Designing a nanobody against a CEPU-1-like protein from Acropora digitifera

A phenylalanine on a loop marked the centre of the site on this target, a CEPU-1-like protein from the coral Acropora digitifera. All structures and outcomes here came from computation, and none was measured in the laboratory.

Target sequence: MPNITWTRLSDNSVVIMPLTDIRRQDAGKYRCTADNGIVSPANKDVWIVVQYPVEAIGFGENATVPQGGNKRFSCPVVGNPKPNISWYRGSEVSETQIFSGEKLEARESGCYTCVASNSVGKSVCITQCLEKSLPEH

Starting nanobody: QVQLQESGGGLVQAGGSLRLSCAASGYTGIFHVMGWYRQAPGKEREFVAAISIYGYTDYADSVKGRFTISRDNAKNTVYLQMNSLKPEDTAVYYCAASKDNNPNDPYWGQGTQVTVSS

Backbone model:
């Protein structure tokens, strides 16, 4: 009978399978090694995936730029599955999405709200505002 | 009532280091996001760094590689290790914290002055 050893490849620790009370930090690559002491050990790798809802990992950012300048806003979130990020003009989610993607190139003064969502839980909304130095009429 | 108290500011020569701390009181839970902003005289307050309850971090480009944010969830305390300080890092540094996963209305500290001399 070969000896079976499981190794968490992120830190090379020996683990007991199956894992219980799985936490998001348990996600990653694990190696099963079968060793009978006679031939070279056999290996098989598996991935443990841990899903979790969208979470903020930062605060929204407000910016002031000179006339003619732009600001790239990001939506500072994590989640698994990877969050879908939608952008809206204003401080609230409106009916009309203006952009979909991780970073918005904001060209006009005003507030922009990112909505980050995945299938696991509630969405996260982060509002960030741009002020441009505009000449008076 | 939630209060955030910064400490560790002061005067330091360019190239030097400081470690800021921000301790929370009046809240028995663990803040979801904690972070640091700074404001120089005559300038808008700007983002410096943030860290989630699970240790995910975000940094302003101007401080990446020089500043390191960390937290102690048991103490509801956030730290900012500032290395290779430059005169342009001179500002009042504010702690911010959010109780939940909506970081739009954080609690703010009183601020601590950091002055970097050339």
């Amino acid at each position: 009978m070969p000896n079976i050893t499981w190794t968490r490849l992120s830190d090379n620790s020996v683990v007991i399978m199956p894992l219980t009370d799985i936490r998001r930090q348990d996600a990653g690559k694990y190696r099963c090694t079968a060793d009978n002491g006679i031939v070279s050990p056999a290996n098989k790798d598996v991935w443990i995936v841990v899903q979790y809802p969208v979470e903020a990992i930062g605060f929204g950012e407000n910016a002031t730029v000179p006339q003619g300048g732009n600001k790239r806003f990001s939506c500072p979130v994590v989640g698994n599955p990877k969050p879908n990020i939608s952008w809206y003009r204003g401080s609230e989610v409106s009916e009309t999405q203006i952009f979909s993607g991780e970073k918005l190139e904001a060209r006009e003064s005003g507030c922009y709200t990112c909505v980050a969502s995945n299938s696991v839980g509630k969405s996260v909304c982060i509002t960030q505002c741009l002020e441009k130095s505009l000449p008076e009429h | 009532q939630v209060q955030l108290q910064e400490s560790g500011g002061g005067l330091v020569q360019a190239g030097g280091s400081l470690r800021l701390s921000c301790a929370a009181s009046g809240y028995t839970g663990i803040f979801h996001v904690m972070g640091w902003y700074r404001q120089a005289p005559g300038k808008e307050r700007e983002f410096v760094a943030a860290i989630s309850i699970y240790g995910y971090t975000d940094y302003a480009d101007s401080v990446k590689g020089r500043f390191t944010i960390s937290r102690d969830n048991a103490k509801n305390t956030v730290y900012l290790q500032m290395n290779s300080l430059k005169p342009e890092d001179t500002a009042v540094y504010y702690c911010a914290a959010s109780k939940d996963n909506n970081p739009n209305d954080p609690y703010w500290g009183q601020g601590t002055q950091v002055t970097v001399s050339s």

Numbering is sequential along each chain, not by an antibody scheme. The target's Phe59 was surrounded by binder Val33, Tyr37, Ala96, Ser98, Pro103 and Pro106. The binder's CDR2 lay against target Arg24, Glu55 and Ile57, while CDR3 reached the target strand at Cys125 to Thr127. Each design was made from, and compared with, the best so far, called the template.

1. Asn101Phe and Asn102Leu in CDR3 were predicted to be very harmful. Asn101 had hydrogen-bonded to the backbone of target Val54 and Ala56, and Asn102 had grazed target Val124 and Cys125. The mutant could not be placed reliably, perhaps because two larger hydrophobic groups fitted poorly against polar backbone.

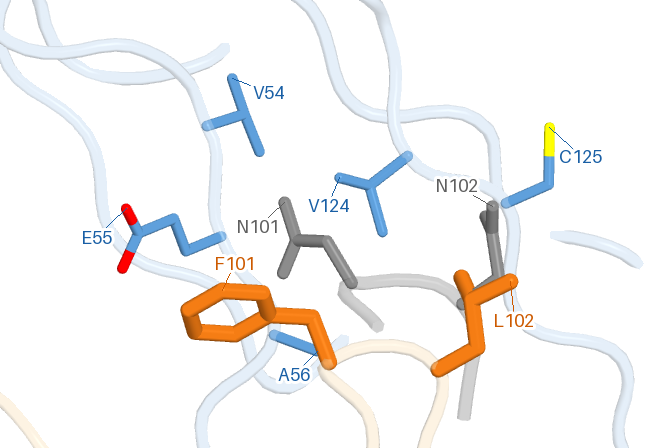
Asn101Phe and Asn102Leu are shown with target Val54, Ala56 and Cys125, with old side chains gray, new ones orange and target residues blue. Dashes in these pictures mark polar contacts in a single prediction; only those that persist from model to model count as bonds in the text.

2. His32Asn in CDR1 and Asp100Asn in CDR3 were predicted to be harmless but brought no gain. Either residue at 32 only brushed target Ala56, and position 100 made no lasting contact, which probably explained the tolerance. The template was kept.

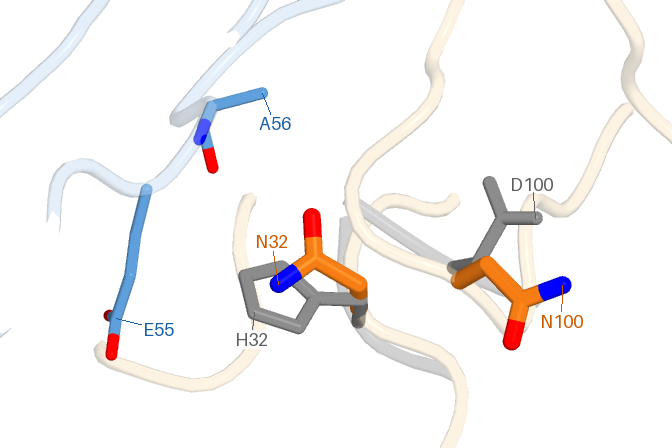
His32Asn and Asp100Asn are shown with target Glu55 and Ala56.

3. Ala50Ser in CDR2 ranked higher and gave the new template. Alanine had scarcely reached target Ile57 and Gly58, whereas serine hydrogen-bonded to the Ile57 backbone. A hydroxyl adds little bulk, so it plausibly supplied a polar partner without crowding.

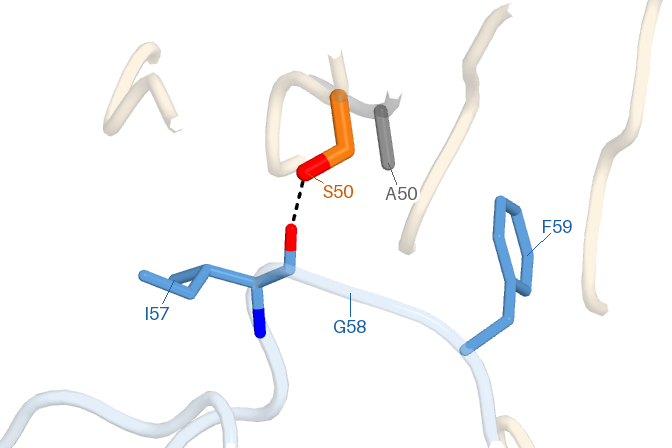
Ala50Ser is shown with target Ile57, Gly58 and Phe59.

4. Pro103Gly in CDR3 ranked lower. Proline had packed against target Ala56, Phe59 and Ile126, while glycine made only glancing contacts, and binder Asn104 also lost its packing on target Ile126. Removing the ring probably cost both hydrophobic surface and loop rigidity.

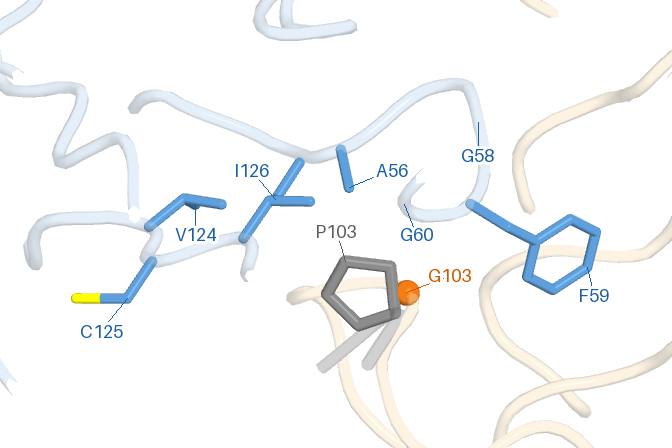
Pro103Gly is shown with target Ala56, Phe59 and Ile126.

5. Pro103Leu was predicted to be very harmful, and no dependable binding pose emerged. Leucine is hydrophobic too, but it projects farther and does not restrain the backbone. The space between target Ala56, Phe59 and Ile126 apparently needed proline's shape.

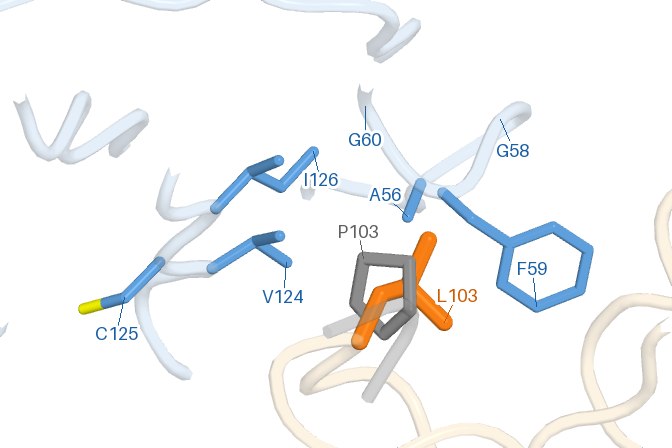
Pro103Leu is shown with target Ala56, Phe59 and Ile126.

6. Gly35Arg in CDR1 with Tyr56Gln in CDR2 ranked far lower, leaving the pose uncertain. Gly35 had sat at the edge of target Phe59, and Tyr56 had packed against target Arg24, Tyr52, Ile57 and Val78. Either crowding by arginine or loss of the aromatic ring could have been responsible.

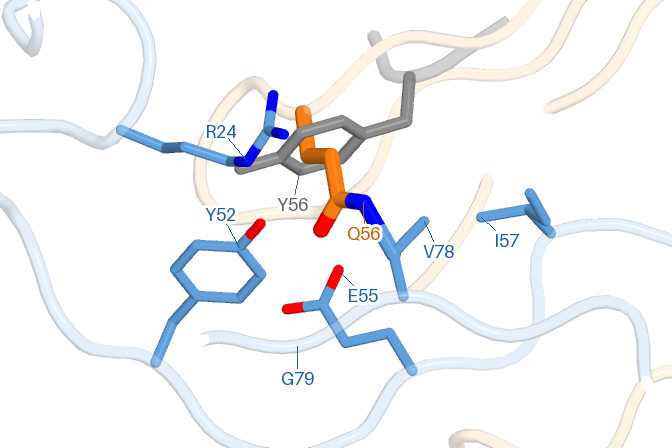
Tyr56Gln is shown with target Arg24, Tyr52, Ile57 and Val78.

7. Ser52Asp and Thr57Val, both in CDR2, were predicted to be strongly harmful. Ser52 had rested against target Ile57, which binder Thr57 only skimmed. The mutant had no credible pose. A carboxylate beside that hydrophobic residue and near target Glu55 may have been unfavorable, although valine's part was not isolated.

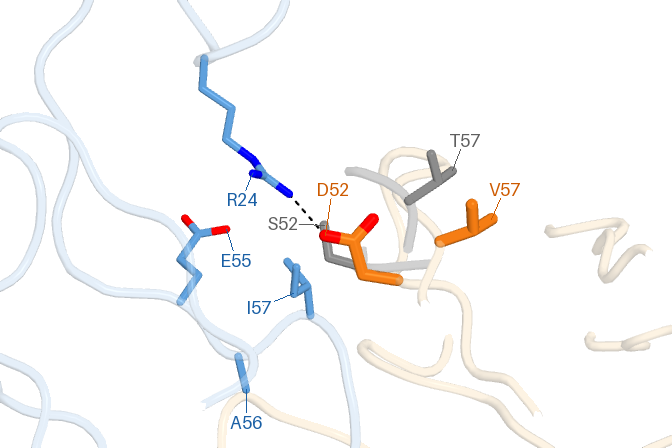
Ser52Asp and Thr57Val are shown with target Glu55 and Ile57.

8. With Tyr54Asp in CDR2 and Asn101Gly in CDR3, the design ranked lower, and its placement was unreliable. Tyr54 had lain against target Arg24 and Glu55. Aspartate removed that ring and risked repelling the glutamate, while glycine removed the amide of Asn101 and may have loosened CDR3.

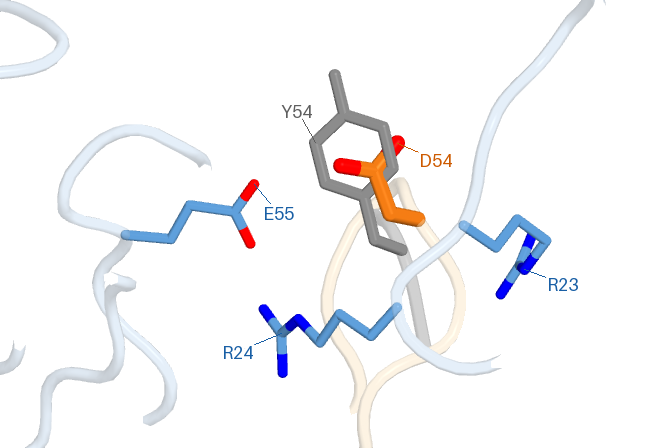
Tyr54Asp is shown with target Arg23, Arg24 and Glu55.

9. Ile53Arg and Tyr56Phe in CDR2 were predicted to be helpful, and both entered the template. Position 53 had no stable contact before or after. Phe56 gave up a hydrogen bond to target Tyr52 but kept all four packing partners, suggesting that the ring mattered more than the hydroxyl. Binder Asn102 also gained packing on target Cys125. Neither mutation could be credited alone.

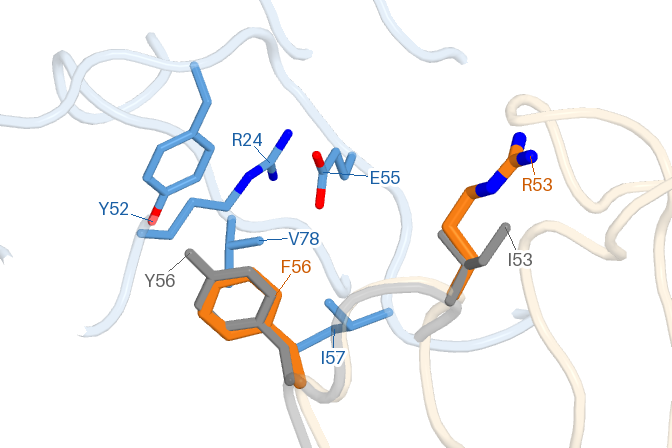
Tyr56Phe and Ile53Arg are shown with target Arg24, Tyr52, Ile57 and Val78.

10. Gly35Asp in CDR1 and Asn104Tyr in CDR3 ranked much lower, with no trustworthy pose. Asn104 had hydrogen-bonded to the backbone of target Cys125 and Thr127, an arrangement tyrosine was unlikely to reproduce. Aspartate may also have buried a charge beside target Phe59.

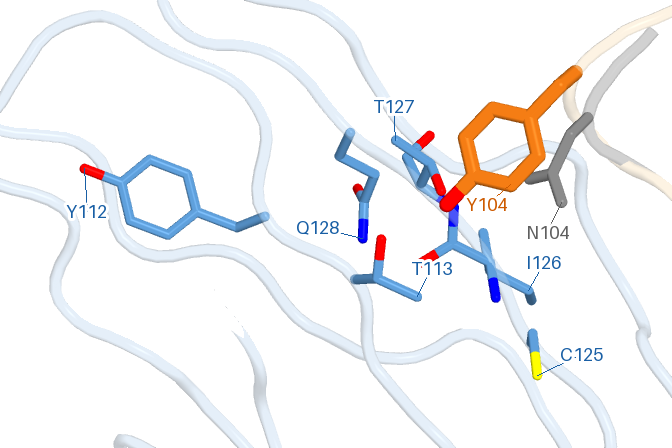
Asn104Tyr, laid onto the earlier design's pose, is shown with target Cys125, Ile126 and Thr127.

11. The design carrying Asp58Asn in CDR2 and Asn101Ser in CDR3 ranked higher and became the template. Neutral Asn58 packed against target Ile57, which aspartate had only grazed. Ser101 lost the hydrogen bonds to the backbone of target Val54 and Ala56, so these were evidently dispensable. Removing a charge near Ile57 may have helped, but the mutations were not separated.

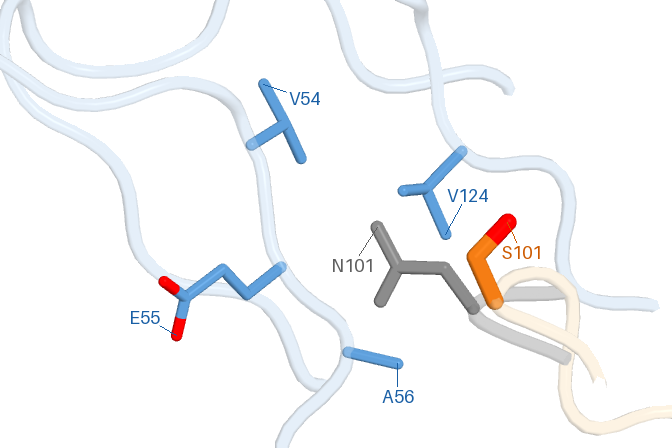
Asn101Ser is shown with target Val54, Ala56 and Val124.

12. Gly55Leu in CDR2 plus Asn102Gln in CDR3 was predicted to be very harmful. Gln102 kept the hydrogen bond to the backbone of target Cys125 and added one to target Ser123, while Leu55 lost glycine's faint contact with target Gln25. These contacts did not explain the drop. Possibly the CDR2 turn needed a backbone conformation that glycine adopts more easily.

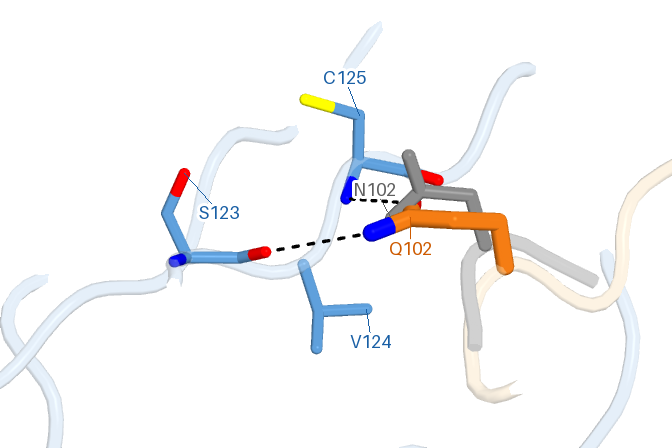
Asn102Gln is shown with target Ser123, Val124 and Cys125.

13. Ser50Asn in CDR2 ranked far lower, and the complex could not be modelled with confidence. Serine had hydrogen-bonded to the backbone of target Ile57. Asparagine can also donate such a bond, so its extra bulk was the likelier problem.

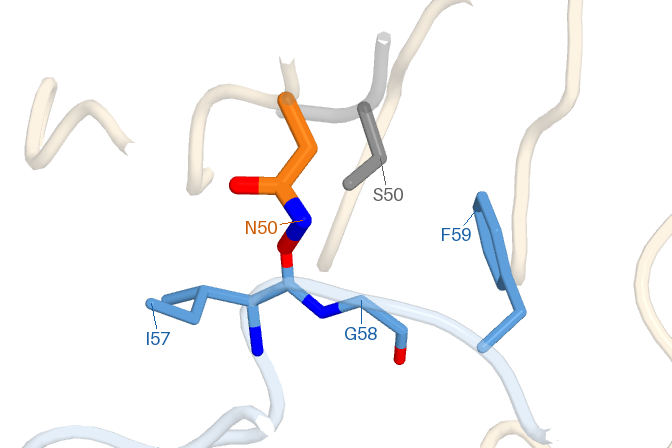
Ser50Asn is shown with target Ile57, Gly58 and Phe59.

14. Ser50Ala and Tyr54His in CDR2 were predicted to be helpful together and were carried forward. His54 kept tyrosine's packing and added hydrogen bonds to target Arg24 and Glu55; an imidazole can both accept and donate, which suits such a pair. Ala50 lost its bond to the backbone of target Ile57, but binder Asn58 gained one, and binder Ser52 bonded to target Glu55. This network plausibly made the hydroxyl at 50 unnecessary.

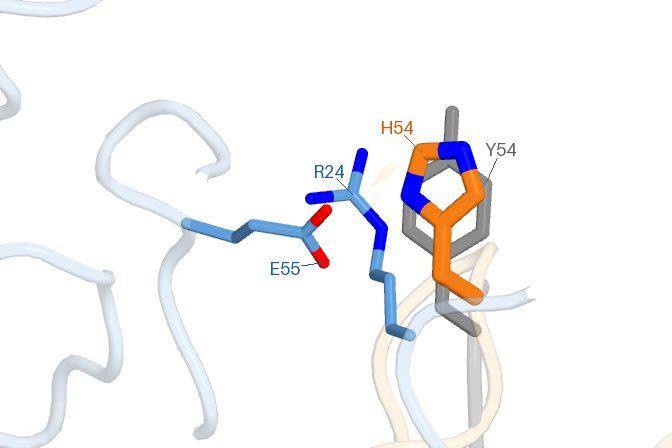
Tyr54His is shown with target Arg24 and Glu55.

15. Asn58Asp in CDR2 with Pro103Phe in CDR3 ranked far lower. Asp58 lost the hydrogen bond to the backbone of target Ile57. Phe103 kept most of proline's contacts, but binder Asn102 lost its bond to target Cys125 and framework Glu44 lost hold of target Thr64. The larger ring may have shifted the interface, though either mutation could have contributed.

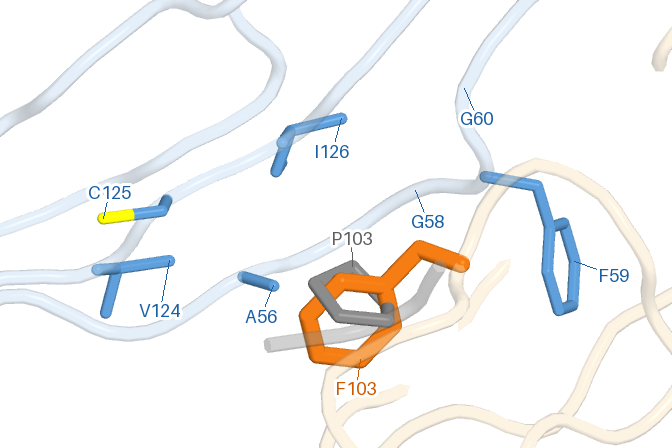
Pro103Phe is shown with target Ala56, Gly58, Phe59 and Ile126.

Design 14 was the best overall. It ranked far higher than the start, had a confidently predicted interface, and carried Ile53Arg, Tyr54His, Tyr56Phe, Asp58Asn and Asn101Ser.

Final nanobody: QVQLQESGGGLVQAGGSLRLSCAASGYTGIFHVMGWYRQAPGKEREFVAAISRHGFTNYADSVKGRFTISRDNAKNTVYLQMNSLKPEDTAVYYCAASKDSNPNDPYWGQGTQVTVSS

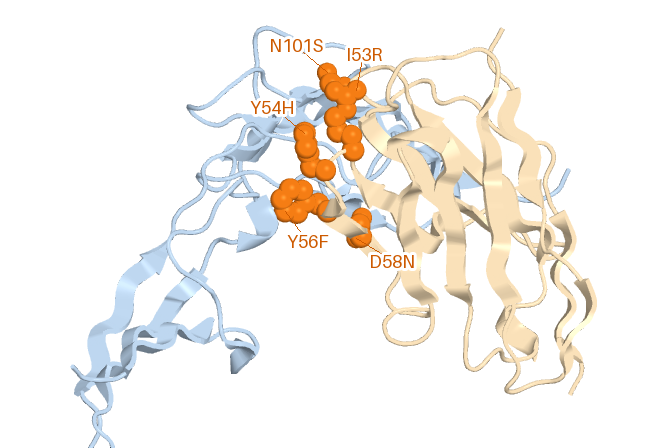
The final complex is shown with the target pale blue, the binder pale orange and side chains that differ from the start as orange spheres.

The predictions favored enclosing target Phe59 with binder Val33, Tyr37, Ala96, Ser98, Pro106 and Pro103, where every replacement of the last ranked lower. They favored asparagines at binder 102 and 104 to hydrogen-bond with the target strand at Cys125 to Thr127. In CDR2, they favored histidine at 54 for target Arg24 and Glu55, an aromatic ring at 56 against target Tyr52 and Val78, and a neutral hydrogen-bond donor at 58 for target Ile57.

The predictions argued against anything larger than serine at binder 50. With less certainty, since these mutations came in pairs, they also argued against replacing binder Gly35 or Gly55, placing acids at 52, 54 or 58, and putting bulky hydrophobic groups at 101, 102 or 104.